Engineer: The target is DNA-directed RNA polymerase subunit Rpo4, from the TACK group.

Target sequence: MPKEIVKEEEVTLPKVKKILELRQEMGELSYIQKVTLDYAIKLSKLPEEKAEALLEQLMNKASLPRPLAVQIVNVMPKTIDELRTILAGQSKVYLPSEMEKILSIINEFREES

Starting minibinder: GRPTPAEREALGYVVRARLYEVKDGRLYVEFRPKAPSGTAIRLLFYVNSPEEEEKIEVSEENEESQ

Predicted structure:
Amino acid sequence: MPKEIVKEEEVTLPKVKKILELRQEMGELSYIQKVTLDYAIKLSKLPEEKAEALLEQLMNKASLPRPLAVQIVNVMPKTIDELRTILAGQSKVYLPSEMEKILSIINEFREES
Amino acid sequence: GRPTPAEREALGYVVRARLYEVKDGRLYVEFRPKAPSGTAIRLLFYVNSPEEEEKIEVSEENEESQ
């Protein structure tokens, strides 16, 4: 166990996928790493580059704290009701206009038909 | 069908990942899936650079007692 952590941060599932894919290029993954990669593949909804861009916009344009913004990227809510469910765990009350702005930002990164 | 709002929230919240950088440059990934019983399971594993030995450590809130 590391005891001298100098940095820590929450990361998106597409980021975990990318890290493990890069590690896999260097040698076989352990069982736990393989299970984690499979989970990240199945739950990722964006390529890593798009997920990171969305994360930055949620933090910068919607002023969301990083942990919350990461959760939103991981879930990619489709409706105000879904977004409200994610936000309900926060002490801050979000106005309808704030939720609409968040969903608008998310929709810019959602795949087009 | 579709998951309930609570199930979607649980998926988003229980699937948590963090990167840790250690003083000597080692990198760990923490991945926290939630067991079906609602108990959180914490997976912490070491991810090397290309040239370094990889060691895997799985912890469920273990305490190092020496």
């Amino acid at each position: 166990m590391p005891k001298e952590i100098v940095k820590e941060e929450e990361v998106t599932l597409p980021k975990v996928k990318k890290i493990l894919e890069l590690r896999q290029e260097m040698g076989e993954l352990s069982y736990i790493q393989k299970v984690t990669l499979d989970y990240a593949i199945k739950l990722s909804k964006l390529p890593e580059e798009k997920a990171e861009a969305l994360l930055e916009q949620l933090m910068n344009k919607a002023s969301l704290p990083r942990p919350l913004a990461v959760q939103i990227v991981n879930v990619m809510p489709k409706t105000i009701d879904e977004l409200r469910t994610i936000l309900a765990g926060q002490s801050k009350v979000y106005l309808p206009s704030e939720m609409e702005k968040i969903l608008s930002i998310i929709n810019e990164f959602r795949e087009e038909s | 069908g579709r998951p309930t709002p609570a199930e979607r929230e649980a998926l988003g919240y229980v699937v948590r990942a963090r990167l840790y950088e250690v003083k000597d440059g080692r990198l760990y990934v923490e991945f926290r899936p939630k067991a079906p019983s609602g108990t959180a399971i914490r997976l912490l594993f070491y991810v090397n650079s290309p040239e370094e030995e990889e060691k895997i450590e799985v912890s469920e809130e273990n305490e190092e007692s020496q």

Analyst: All structures and binding outcomes here are computed predictions, not laboratory measurements.

Engineer: Tighter or looser binding after the binder mutation p.Lys23His?

Analyst: Looser, by prediction, so the starting design remains the parent sequence. Neither version of this loop gives a reliably placed complex, so contacts cannot explain the decline.

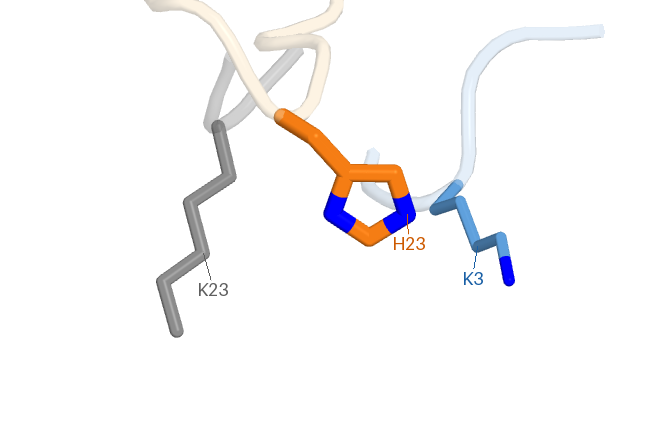
The p.Lys23His site near target Lys3, with the old binder laid onto the new pose, the old side chain gray, the new one orange and the target blue. Only one of the repeated predictions is pictured each time, with dashes for its possible hydrogen bonds; only those that persist from model to model count as bonds in the text.

Engineer: Is p.Val29Leu deleterious to binding?

Analyst: No, it is predicted to be highly advantageous, and it enters the parent sequence. The binder now has a credible placement, with Leu29 in its second strand against target Val16. Leucine is one carbon longer than valine, which plausibly lets it reach this hydrophobic helix surface.

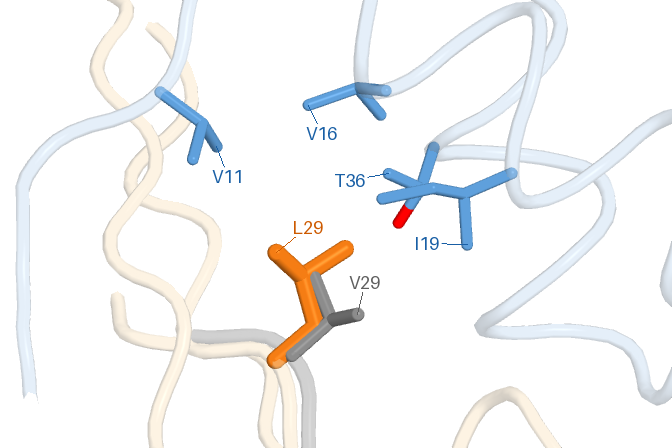
The p.Val29Leu site with target Val11, Val16, Ile19 and Thr36.

Engineer: Where does a variant with p.Leu11Phe, p.Tyr13Asn and p.Glu21Val land relative to the parent sequence?

Analyst: On par in the predictions, so it is not kept. Binder helix position 11 trades target Leu43 for Thr85, Ile86 and Gly89, and loop position 13 loses only glancing contacts. In the first strand, Val21 keeps the backbone hydrogen bonds to target Val6 and Lys7, suggesting that this pairing does not require glutamate.

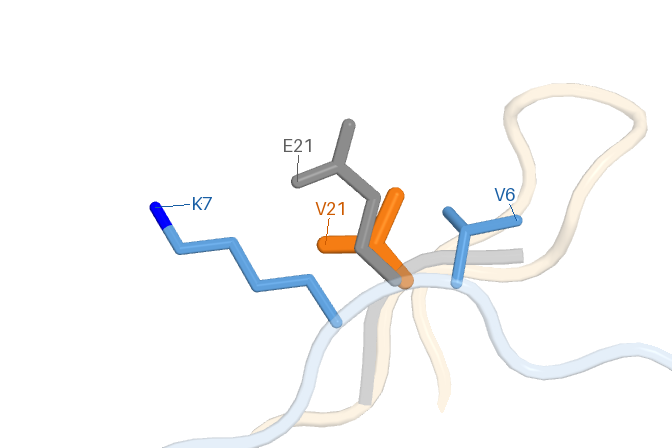
The p.Glu21Val site with target Val6 and Lys7.

Engineer: If we introduce p.Arg18Gly, p.Leu19Phe and p.Glu21Asn, should we expect improvement?

Analyst: No, expect a steep decline, with no dependable binding arrangement. In the parent sequence, Arg18 forms salt bridges with target Glu8 and Glu10, while Leu19 and Glu21 pair with the target's backbone. Glycine and asparagine may weaken this strand, and phenylalanine may crowd target Val11 and Ile19, but their effects cannot be separated.

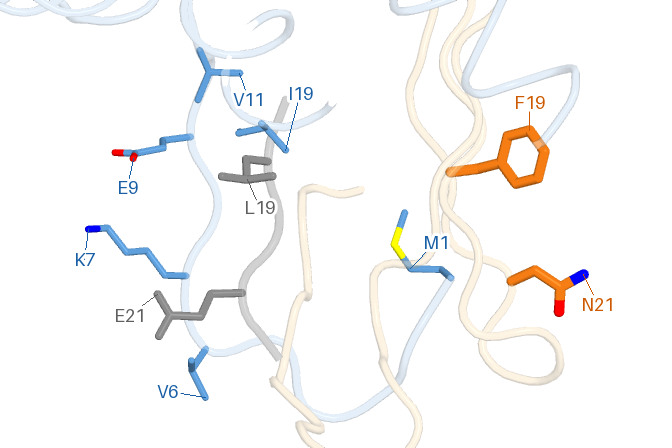
The p.Leu19Phe and p.Glu21Asn sites, laid onto the earlier pose, with target Val6, Lys7, Glu9, Val11 and Ile19.

Engineer: Can you tell me whether p.Tyr20Arg, p.Asn48Ala and p.Pro50Leu damage the interface?

Analyst: Yes, predicted binding suffers badly, and the binder's placement becomes uncertain. Its loop residues Asn48 and Pro50 have little contact to lose, whereas strand residue Tyr20 rests against target Met1, Ile5 and Glu8. Losing that ring is a plausible cause, though this trial does not isolate it.

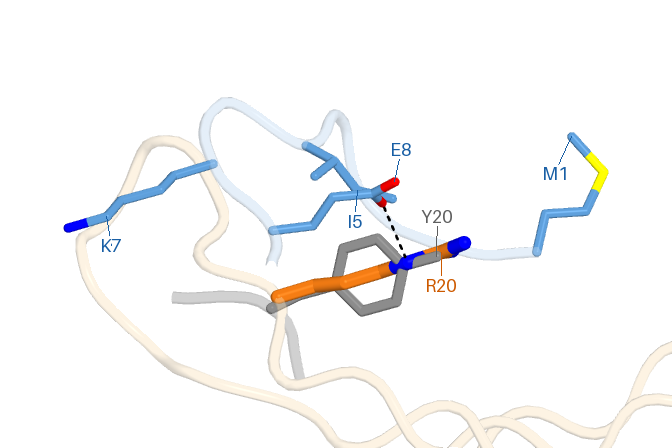
The p.Tyr20Arg site with target Met1, Ile5, Lys7 and Glu8.

Engineer: What do p.Lys34Ile and p.Lys55Glu do to affinity?

Analyst: They reduce predicted affinity. Both strand positions lose faint contacts, 34 with target Tyr39 and 55 with target Met1 and Ile32. Binder Leu19 and Tyr20 also lose some packing, and Glu54 loses its hydrogen bond to target Ser30, so the harm may be indirect.

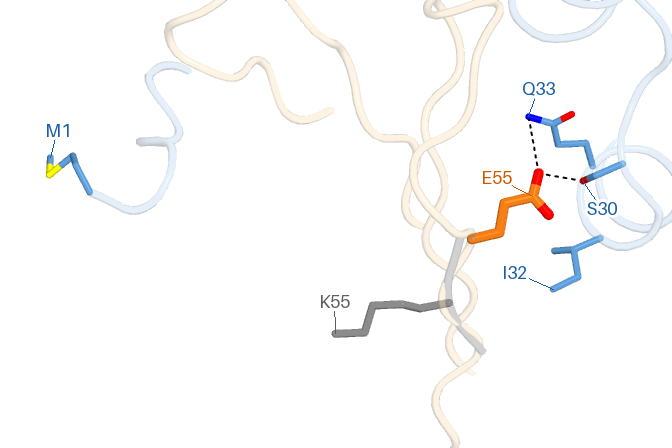
The p.Lys55Glu site with target Met1, Ser30, Ile32 and Gln33.

Engineer: Tighter or looser after p.Arg2Leu, p.Arg16Thr and p.Pro33Leu?

Analyst: Tighter, as modelled, and all three join the parent sequence. Binder loop residue Leu2 now grazes target Val35 and Tyr39, strand position 16 gives up a marginal contact, and strand position 33 stays against target Tyr39. Binder Phe31 and Leu43 gain packing against target Val16 and Tyr39, respectively. Removing proline may regularize the second strand, but the credit belongs to the set.

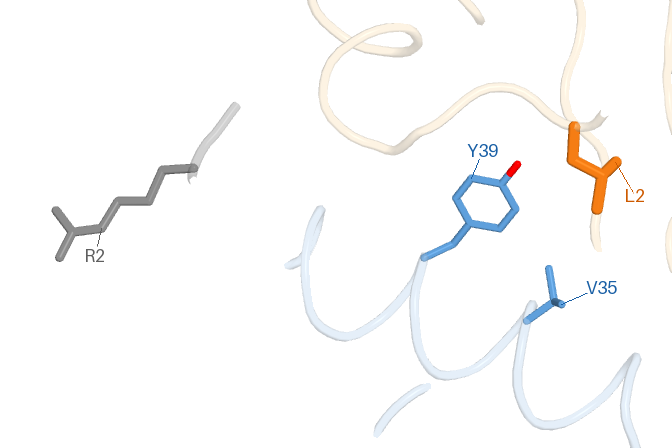
The p.Arg2Leu site with target Val35 and Tyr39, the old binder laid onto the new pose.

Engineer: Is p.Arg8Val deleterious?

Analyst: No, it brings a large predicted gain and is carried forward. In the binder's helix, arginine only brushes target Leu43, while valine nestles against both Tyr39 and Leu43. A compact nonpolar side chain probably suits that patch better than a long charged one. Binder Pro50 also settles against target Ser30 and Gln33.

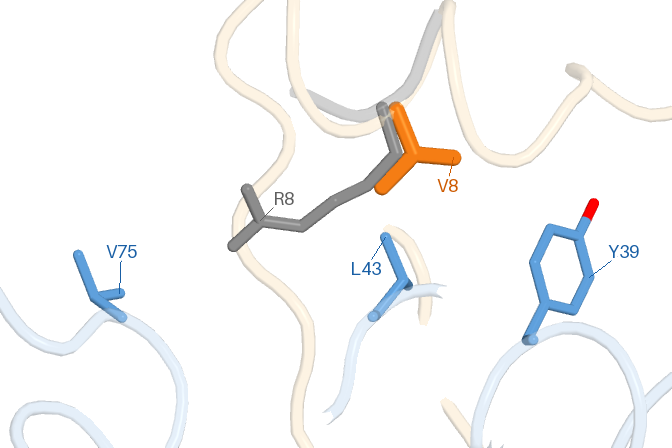
The p.Arg8Val site with target Tyr39, Leu43 and Val75.

Engineer: Where does p.Val14Thr with p.Arg18Lys land?

Analyst: About level in predicted binding, so the parent sequence stands. In the binder's first strand, position 14 still skims target Gln71, and Lys18 keeps the salt bridge to target Glu8 but not Glu10. Binder Leu19 and Pro50 lose some packing too, at little apparent cost.

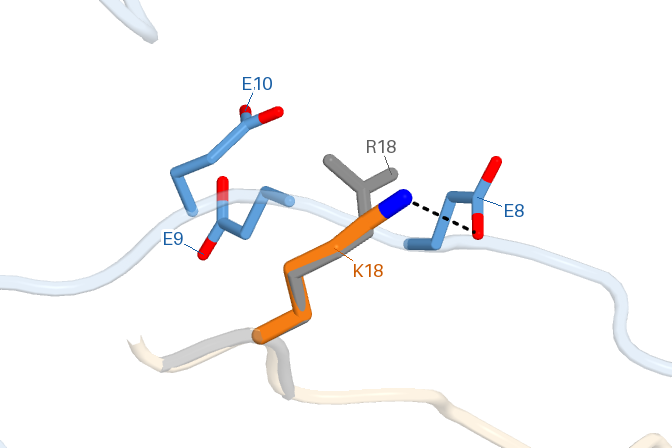
The p.Arg18Lys site with target Glu8, Glu9 and Glu10.

Engineer: Should we expect p.Leu43Thr and p.Asn48Asp to improve the binder?

Analyst: Yes, improvement is expected, and both are kept. In the binder's third strand, Leu43 lies against target Thr36 and Tyr39; threonine instead hydrogen-bonds to Thr36 and meets Ile32. Its hydroxyl and methyl may suit this partly polar surface, although neither mutation appears alone. Binder loop position 48 stays at the fringe of target Arg23. Elsewhere, binder Glu53 gains a hydrogen bond, while Phe31 and Tyr46 lose contacts.

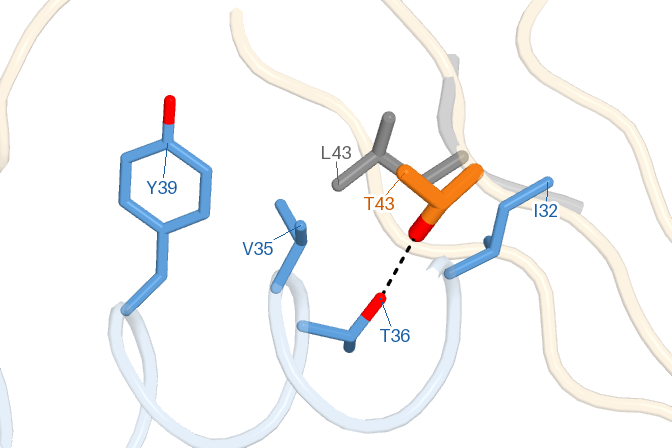
The p.Leu43Thr site with target Ile32, Val35, Thr36 and Tyr39.

Engineer: Does p.Pro50Trp damage the interface?

Analyst: Yes, binding is predicted to suffer. The binder's loop proline fits against target Ser30 and Gln33, whereas tryptophan leans on Arg23. Binder Val47 loses its own packing on that arginine and its backbone hydrogen bond to target Gln33, suggesting that the bulky ring displaces a useful neighbour.

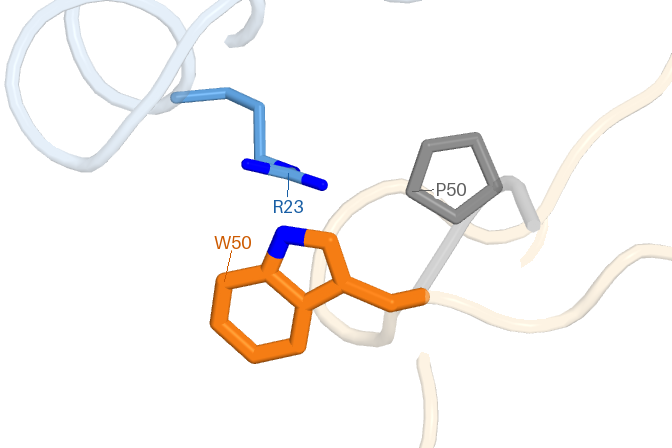
The p.Pro50Trp site with target Arg23, the old binder laid onto the new pose.

Engineer: What does p.Glu53Phe do to affinity?

Analyst: It leaves computed affinity about the same and is not adopted. This fourth-strand position loses its hydrogen bond to the backbone of target Met1, and phenylalanine finds no lasting partner. That bond therefore seems dispensable.

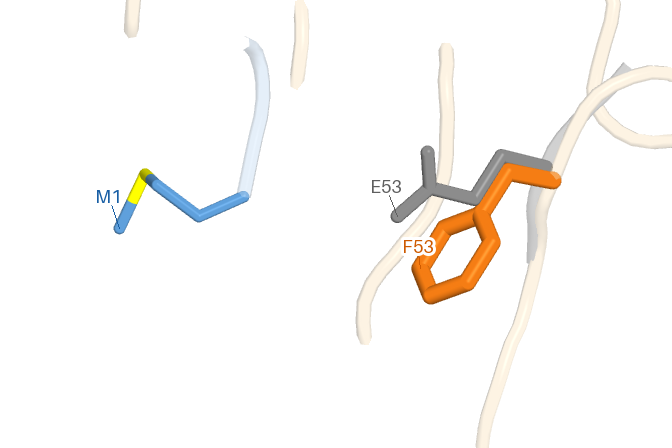
The p.Glu53Phe site with target Met1.

Engineer: Tighter or looser after p.Val8Phe, p.Glu9Trp and p.Glu53Trp?

Analyst: Much looser, by prediction. Binder Phe8 keeps target Leu43 but loses Tyr39, and Trp9 leaves Leu43 and Lys45 for Asn74 and Val75. Binder Pro3 and Pro5 lose target Tyr39 too, and Trp53 has no stable contact. Since position 53 tolerates phenylalanine, I suspect the added bulk at 8 and 9 shifts the helix.

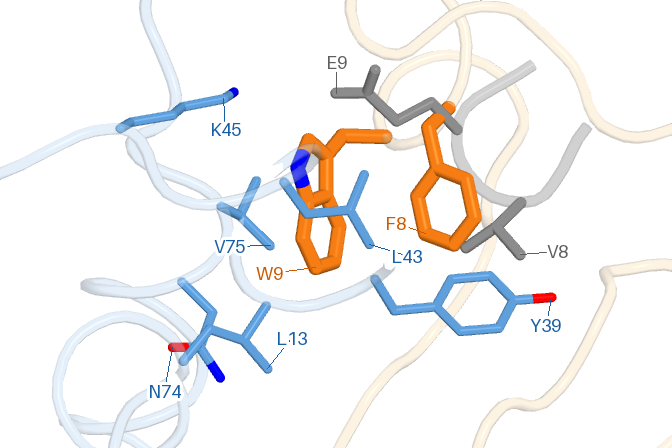
The p.Val8Phe and p.Glu9Trp sites with target Tyr39, Leu43, Lys45, Asn74 and Val75.

Engineer: Is p.Glu54Phe deleterious?

Analyst: Yes, it is modelled as deleterious. This fourth-strand position still touches target Ile32, but phenylalanine cannot replace glutamate's hydrogen bond to Ser30. The bond from binder Thr43 to target Thr36 also disappears, so a polar partner seems preferable here.

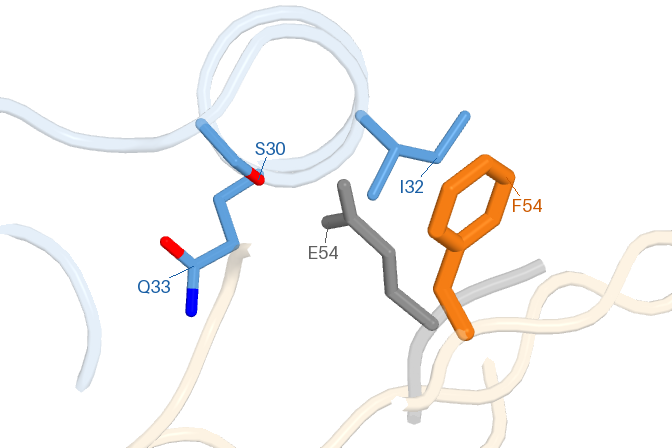
The p.Glu54Phe site with target Ser30, Ile32 and Gln33.

Engineer: Where does the combination of p.Pro5Trp, p.Lys23Val and p.Glu54Arg land?

Analyst: Far below the parent sequence in predicted binding. Binder helix position 5 keeps target Lys42 but loses Tyr39, and Arg54 loses both Ser30 and Ile32. Binder Val23 preserves the loop's backbone bond to target Glu4 and its packing on Glu4 and Val6, making the other two mutations likelier causes.

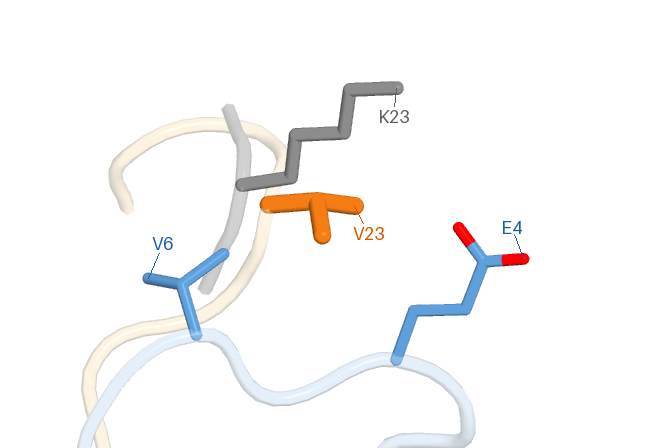
The p.Lys23Val site with target Glu4 and Val6.

Engineer: If we introduce p.Arg18Lys, p.Leu33Phe and p.Lys55Glu, should the binder improve?

Analyst: No, expect a large decline. Binder Lys18 forms no salt bridge with target Glu8 or Glu10 here, while Phe33 still meets target Tyr39 and Glu55 only grazes Ile32. Lys18 also appears in a neutral trial and Glu55 in an unfavorable one, but no single mutation can be blamed.

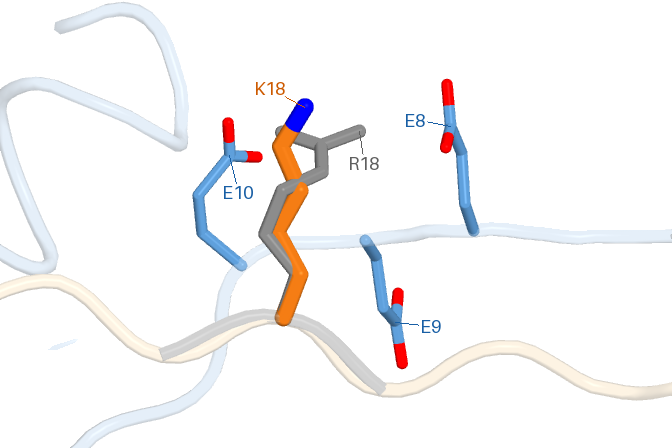
The p.Arg18Lys site with target Glu8, Glu9 and Glu10.

Engineer: Can you tell me whether p.Glu9Leu damages the interface?

Analyst: No, predicted binding holds, and the parent sequence stays. Leucine keeps the helix's contact with target Leu43 but gives up the salt bridge to Lys45. Either that bridge adds little or nonpolar packing compensates.

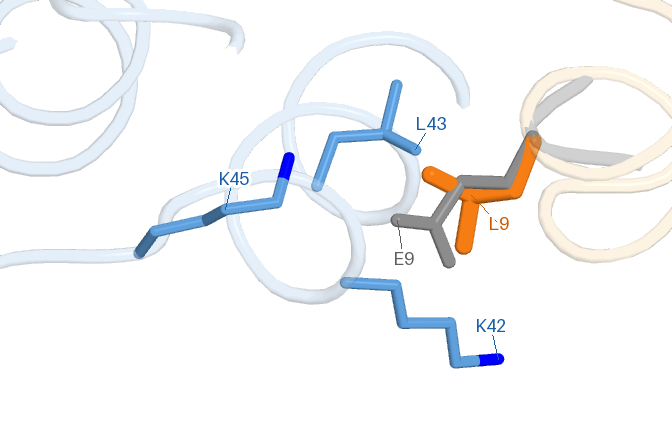
The p.Glu9Leu site with target Lys42, Leu43 and Lys45.

Engineer: Which design is best overall?

Analyst: The one carrying p.Arg2Leu, p.Arg8Val, p.Arg16Thr, p.Val29Leu, p.Pro33Leu, p.Leu43Thr and p.Asn48Asp. It ranks far above the start, with a confidently predicted interface.

Its sequence is: GLPTPAEVEALGYVVTARLYEVKDGRLYLEFRLKAPSGTAIRTLFYVDSPEEEEKIEVSEENEESQ

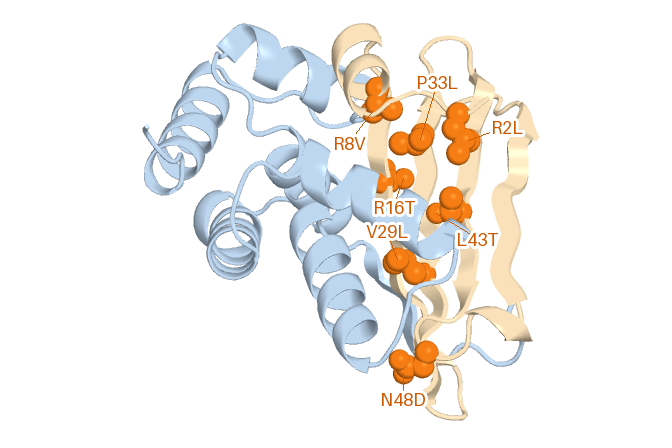
The whole final complex, with the target pale blue, the binder pale orange and side chains that differ from the start as orange spheres.

Engineer: What does this target want from a binder?

Analyst: The predictions favor well-sized nonpolar side chains against its helices. The clearest cases are binder Leu29 on target Val16 and binder Val8 on target Tyr39 and Leu43. Binder Pro5, Phe31 and Leu33 also surround that tyrosine, while Phe45 and Val47 cover the region around target Ile19 and Leu20.

They also favor a binder strand paired with the target's, through backbone bonds at binder positions 17, 19 and 21, extended by loop position 23. Alongside sit aromatic Tyr20 and a positive residue at 18, facing target Glu8 and Glu10. Around target Ser30 to Thr36, the preferred binder has compact Pro50 and hydrogen-bonding Thr43 and Glu54.

Binder positions 9 and 53 each tolerate a nonpolar replacement without benefit. The predictions argue against tryptophan at 50, phenylalanine at 54, and combinations that weaken the paired strand or put bulky rings on the helix facing target Tyr39.